Reshaping a minibinder against a DUF4176 protein

The surface this binder covered in the models was a patchwork: one face of a helix, the edge of a strand, and a proline-containing loop running into a short helix near the end of the chain. Hydrophobic side chains lay across it, with acidic ones scattered among them. It belonged to a DUF4176 domain-containing protein from Latilactobacillus fuchuensis.

Target sequence: MEQVAFLPLGSIIILRGTVKKLSIAQRGVQLPSEDDGAPRYFDYGAILYPEGLVEDQLVYFNHEQILKVIFEGYRDEDDALIVGELNRILKTLDEDGAPDPFASLREE

The starting design was a three-helix minibinder of 73 residues: SKLKYRLLMIYAFQQLGPYRKNPDYKEPYQIFERAANEFYDAVMNDEDYTEAKRALLRSYDYFMAVVREKRAQ

A model of the two together, with the target as the first chain:
Amino acid sequence: MEQVAFLPLGSIIILRGTVKKLSIAQRGVQLPSEDDGAPRYFDYGAILYPEGLVEDQLVYFNHEQILKVIFEGYRDEDDALIVGELNRILKTLDEDGAPDPFASLREE
Amino acid sequence: SKLKYRLLMIYAFQQLGPYRKNPDYKEPYQIFERAANEFYDAVMNDEDYTEAKRALLRSYDYFMAVVREKRAQ
């Protein structure tokens, strides 16, 4: 529904309720549901800072859960393109949480 | 920009990937996967992808129709 002001990959943040630093590694993440439900969506997947990726485990959260941005990562035209497409996809989110990844293809 | 198409494929396979091992979705997933690979190959080789795009979109819509049908049961 609303646009997400996605932080760049590599941004370092702290989540509400924790003091542990995380580094953003993924944006616009869809994870499997427990059973037969629709995939769960998160704005971010992050790794521990400074430990890095531990046993292929990421921490998943949404933008509003960020308490503090310690470091904003690198932004360029490729980042802007990705953020634009992510927000375009997010605008297609329906009641069952299944965004249409091909919305921009349908418009071509 | 070919980066756009890579993103779209990543997203679609993230969305549909969890269904891959479920036998109820085996056929729709195989149809989608073939169409997606053919579309992406055409894009990456700078070929006309008009028909491949149409097939991709039909296969995705079919997959999602199956998902919606099974959720209603």

None of these binders was made or tested; their structures and binding effects are all predictions.

The binder's first helix ran past target Ile82, Glu85 and Gln30, while all three helices gathered around target Phe102 and Leu105. A script chose the substitutions, making each candidate from the running best.

Under Ser1Gly + Tyr5Val + Arg68Glu, predicted affinity moved downward. Binder Tyr5 had rested on target Leu105 and hydrogen-bonded to Glu108, and the short valine did neither. That loss was a plausible cause, since binder Ser1 and Arg68 had made little contact, but the substitutions were not separated.

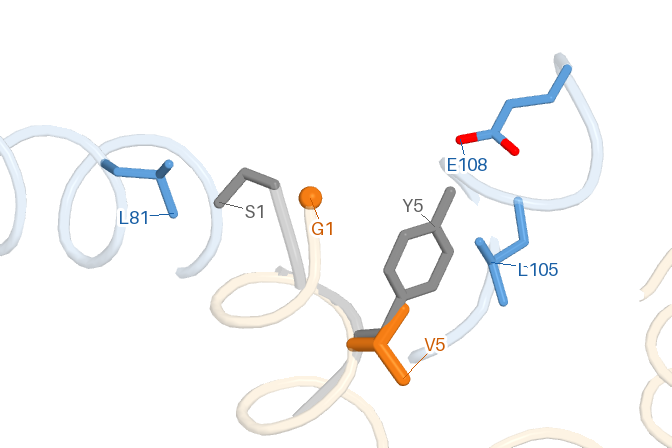
Tyr5Val and Ser1Gly near target Leu81, Leu105 and Glu108, with old side chains gray, new ones orange and target residues blue. The close-ups each come from a single predicted structure, whose polar contacts are dashed; the description keeps to bonds found in a majority of the models.

Computed against the running best, Leu8Gln + Ala12Asn was strongly negative for binding. These first-helix residues had together covered target Pro101, Phe102 and Leu105. The candidate could not be placed reliably on the target, leaving unclear which polar replacement mattered.

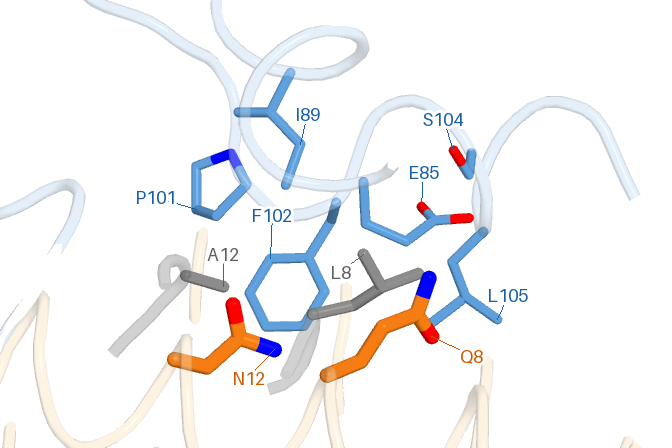
Leu8Gln and Ala12Asn with target residues including Pro101, Phe102 and Leu105.

Modeling suggested that Leu3Tyr + Phe39Trp + Asp61Gln greatly loosened binding. Binder Leu3 had touched target Asp78 and Ile82, binder Phe39 had met target Leu105, and binder Asp61 had paired with target Arg106. Added bulk may have interfered, but no trustworthy complex emerged to show it.

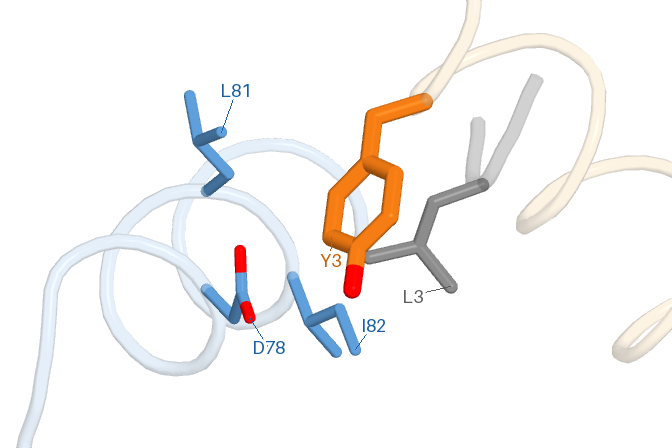
Leu3Tyr beside target Asp78, Leu81 and Ile82.

In our computational screen, Leu56His was predicted to weaken binding. This third-helix position still touched target Phe102, but binder Met9 lost that ring, and the first helix also lost contacts with target Pro101 and Gln30. Despite gains elsewhere, polar histidine seemed a poorer neighbor for the phenylalanine.

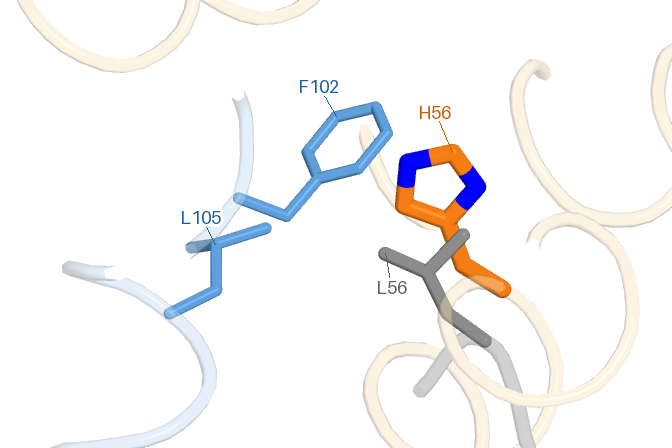
Leu56His beside target Phe102 and Leu105.

Under Lys4Val, predicted affinity moved sharply upward, and the candidate became the running best. Valine stayed against target Glu85 but gave up lysine's salt bridge to target Glu108. Nearby, binder Leu8 gained packing on target Glu85 and Ile89, so a better seating of the first helix may have outweighed the lost bridge and lost hydrogen bonds to target Pro99.

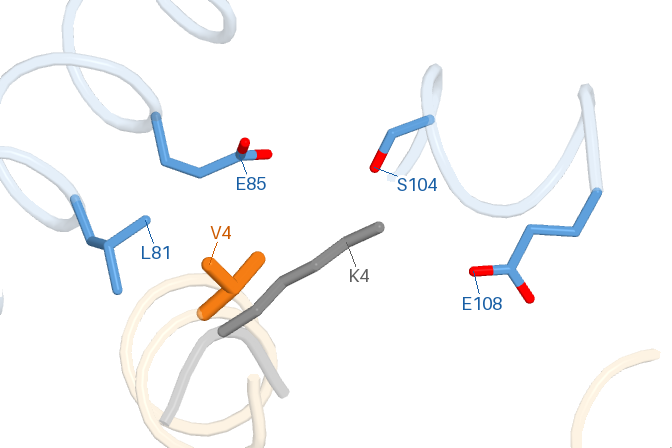
Lys4Val among target Leu81, Glu85, Ser104 and Glu108.

The computed outcome for Leu7Phe + Gln15Met was roughly flat, and the running best stayed. Binder Met15 traded target Gln30 for Pro99 and Pro101, while binder Phe7 held the target helix but missed Ile89. Binder Leu8 lost packing as hydrogen bonds formed elsewhere, so gains and losses may have canceled.

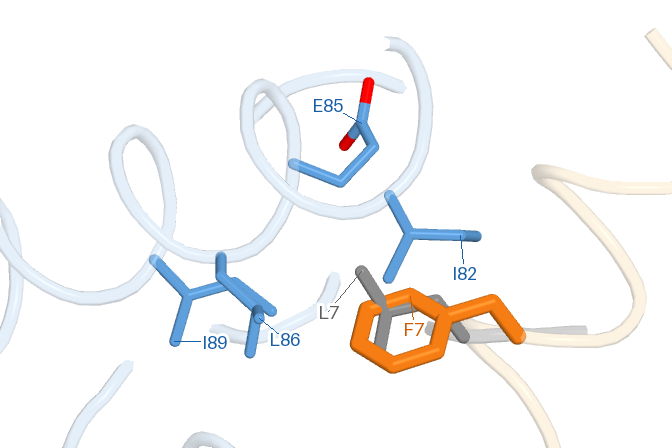
Leu7Phe against target Ile82, Glu85, Leu86 and Ile89.

Modeling suggested that Gln14Ala + Leu57Asp + Arg68Lys loosened binding severely. Binder Gln14 had hydrogen-bonded to the backbone of target Gln30, binder Leu57 had lain against target Phe102 and Arg106, and binder Arg68 had paired with target Asp94, Glu95 and Asp96. A charge beside Phe102 could be costly, but without a reliable structure that remained a guess.

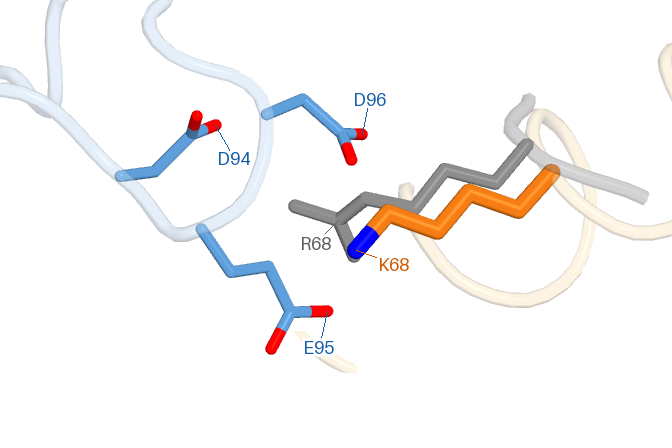
Arg68Lys near target Asp94, Glu95 and Asp96, with the candidate laid onto the earlier design's pose.

In the screen, Tyr5Lys + Leu8Gln was predicted to strengthen binding, and both were carried forward. Binder Lys5 formed a salt bridge with target Glu108. Binder Gln8 gave up some hydrophobic contact but still touched target Phe102 and hydrogen-bonded to Glu85 and Ser104. Its amide had found partners, which made Ala12Asn the likelier culprit in the earlier pairing, although the background had since changed.

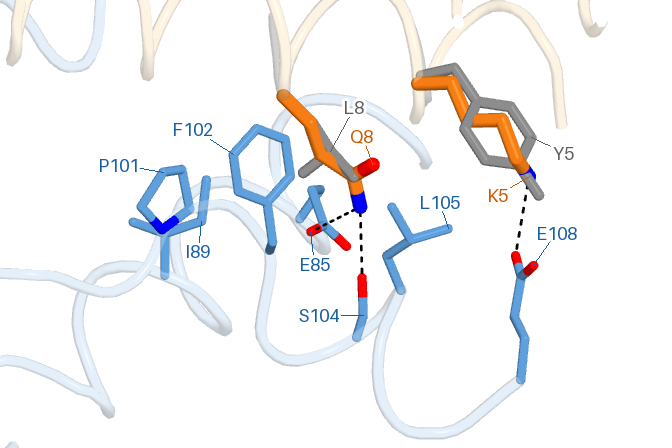
Leu8Gln and Tyr5Lys with target residues including Glu85, Phe102, Ser104 and Glu108.

Under Leu3Thr + Tyr19Met, expected affinity fell. At one end of the first helix, threonine kept target Ile82 but lost Asp78. At the other, methionine lost tyrosine's hydrogen bonds to the backbone of target Gly37 and Ala38. Either end could have been responsible.

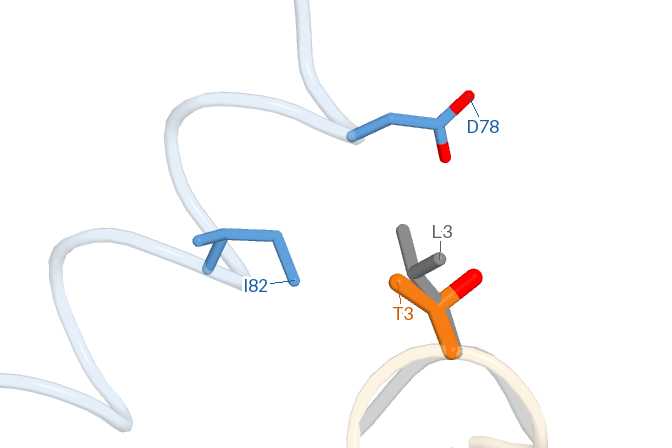
Leu3Thr beside target Asp78 and Ile82.

Computed against the running best, Leu7His + Phe39Met + Arg71Glu was negative for binding. Binder positions 7 and 39 kept their partners, though histidine brought polarity to target Ile82 and Leu86. The charge reversal at binder position 71 removed a salt bridge to target Asp96 and may have repelled that acidic stretch.

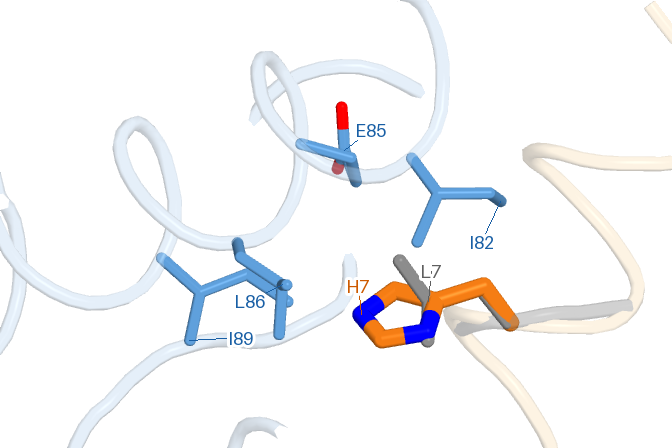
Leu7His near target Ile82, Glu85, Leu86 and Ile89.

The modeled complex suggested that Leu3Phe + Tyr49Lys + Lys53Asn greatly loosened binding. Binder Tyr49, in a loop, had hydrogen-bonded to target Glu108, and binder Lys53 to the backbone of target Leu105 and Glu108. Those bonds vanished, probably relaxing the hold on the target's tail, while binder Phe3 lost target Ile82.

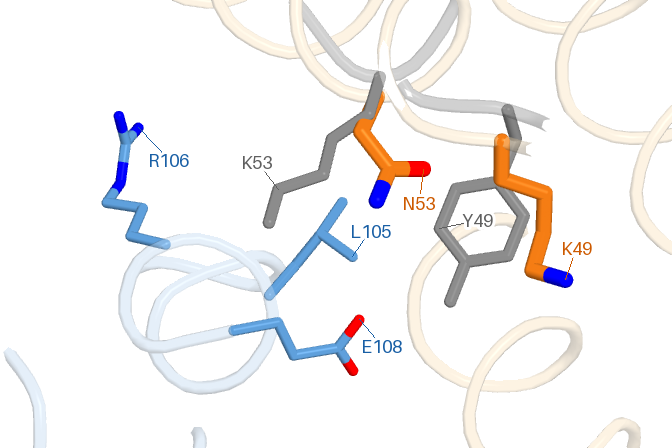
Lys53Asn and Tyr49Lys near target Leu105, Arg106 and Glu108.

Our screen predicted that Ala12Met would weaken binding substantially. Alanine had fitted against target Pro101 and Phe102, whereas methionine touched only Phe102. Binder Gln8 and Met9 lost that ring, and binder Tyr11 lost its backbone hydrogen bond to target Gln30. The longer side chain apparently wedged the surfaces apart.

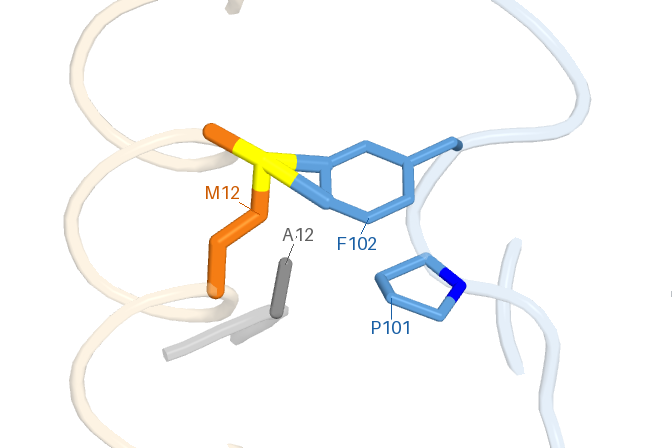
Ala12Met beside target Pro101 and Phe102.

Under Asp61Thr, predicted affinity hardly moved, and the substitution was not kept. The third helix's salt bridge to target Arg106 dwindled to a glancing contact. It seemed to have contributed little, as is common when water competes for charged groups.

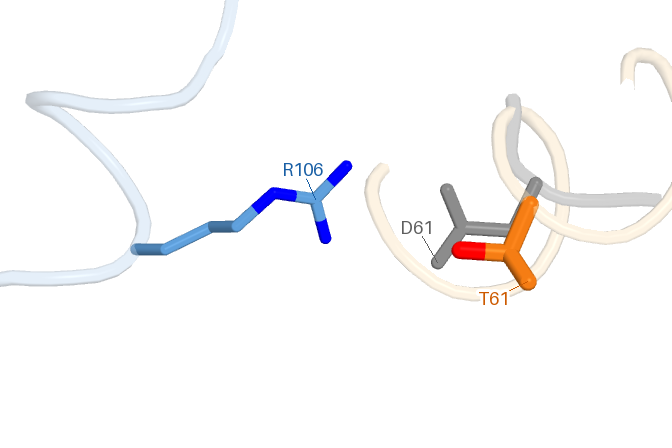
Asp61Thr beside target Arg106.

The computed result for Met9Lys + Tyr60Leu was strongly negative for binding. Lysine lost methionine's contact with target Phe102. Leucine kept that ring but lost target Pro101 and the hydrogen bond to Pro99. Thinner hydrophobic cover over this loop was a likely explanation.

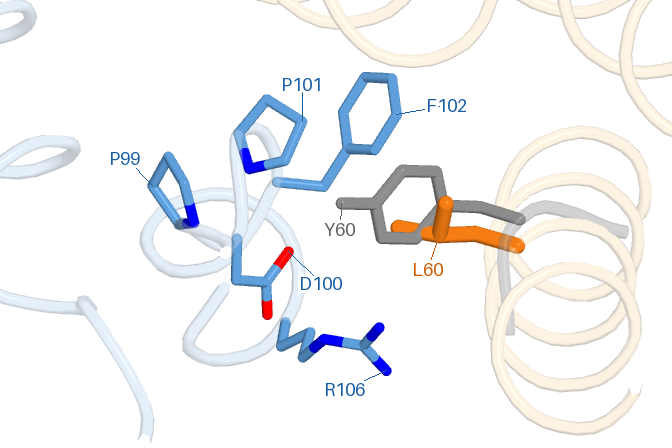
Tyr60Leu with target residues including Pro99, Pro101 and Phe102.

The modeled complex suggested that Leu7Val + Phe32Tyr + Leu56Ala loosened binding markedly. Valine reached only Ile82 on the target helix, and alanine no longer reached target Phe102. Binder Tyr32, on the second helix, still met that ring but added a hydroxyl. The shortened side chains probably left gaps, though neither was tried alone.

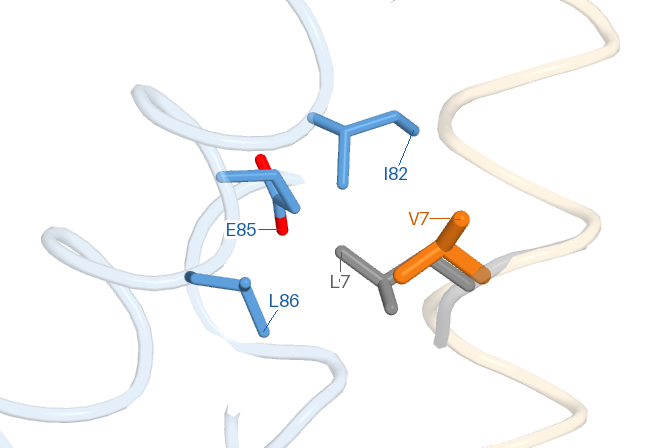
Leu7Val near target Ile82, Glu85 and Leu86.

In the screen, Tyr11Phe + Gln15Met + Tyr60Phe was predicted to strengthen binding, giving a new running best. Binder Phe11 lost target Leu86 but kept its backbone hydrogen bond to target Gln30. Binder positions 15 and 60 gave up hydrogen bonds to target Pro99, with methionine now lying on Pro99 and Pro101, and Phe60 still covering target Pro101 and Phe102. Nonpolar groups may have suited the proline rings better, but the credit belonged to the set.

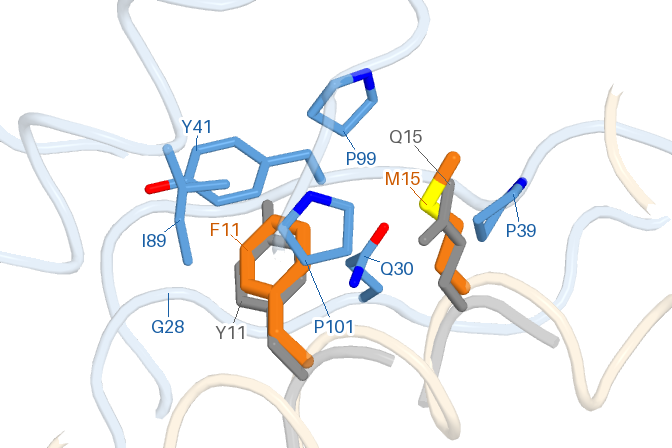
Tyr11Phe and Gln15Met with target residues including Gln30, Ile89, Pro99 and Pro101.

Under Val4Ile + Phe39Pro + Lys53Leu, predicted affinity dropped steeply. Isoleucine added contact with target Leu81, but proline lost target Leu105, and leucine could not replace lysine's hydrogen bonds to the target backbone. Proline may also have distorted the binder's second helix.

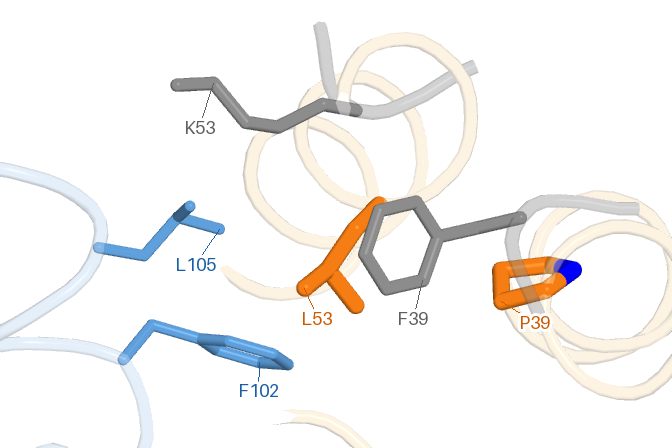
Lys53Leu and Phe39Pro near target Phe102 and Leu105, with the old binder laid onto the new pose.

Computed against the running best, Ser1Trp + Ala12Ile was strongly negative for binding. Binder Ser1 had only grazed target Leu81, whereas binder Ala12 had sat against target Pro101 and Phe102. No dependable complex emerged, but crowding at position 12 would agree with the asparagine and methionine candidates.

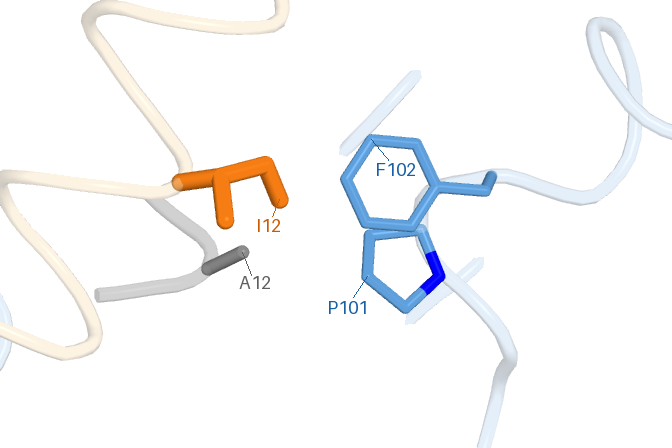
Ala12Ile beside target Pro101 and Phe102.

The best design overall carried Lys4Val + Tyr5Lys + Leu8Gln + Tyr11Phe + Gln15Met + Tyr60Phe. Its interface was modeled with confidence, and it was predicted to bind far better than the start.

Final sequence: SKLVKRLQMIFAFQMLGPYRKNPDYKEPYQIFERAANEFYDAVMNDEDYTEAKRALLRSFDYFMAVVREKRAQ

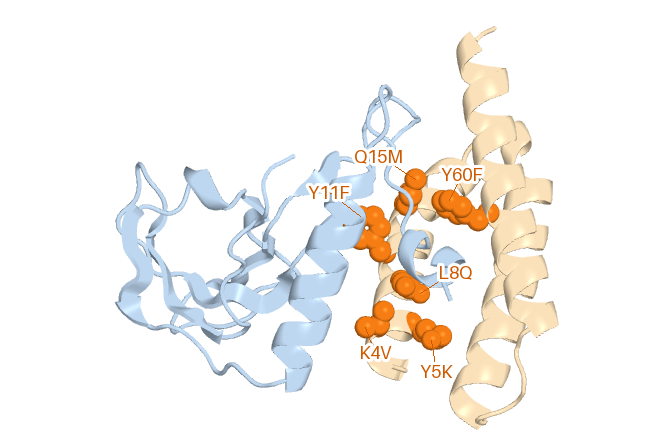
The whole final complex, with the target pale blue, the binder pale orange and side chains that differ from the start as orange spheres.

The predictions favored a close, largely nonpolar fit around target Pro99, Pro101, Phe102 and Leu105. Binder Met9, Phe11, Met15, Phe32, Phe39, Leu56, Leu57 and Phe60 supplied it, with a small alanine at position 12. Against the target helix, they favored valine at binder position 4 and leucines at 3 and 7. Polar residues suited places where they had partners: binder Gln8 with target Glu85 and Ser104, binder Gln14 with target Gln30, and binder Lys5, Tyr49 and Lys53 around target Glu108. The salt bridge to target Arg106 appeared optional.

The clearest things to avoid, each predicted from a single substitution, were bulk at binder position 12 and a polar histidine at 56. Candidates with several substitutions also argued against trimming the hydrophobic side chains, placing charges beside target Phe102, putting proline in the second helix, and removing the hydrogen bonds to the target's tail.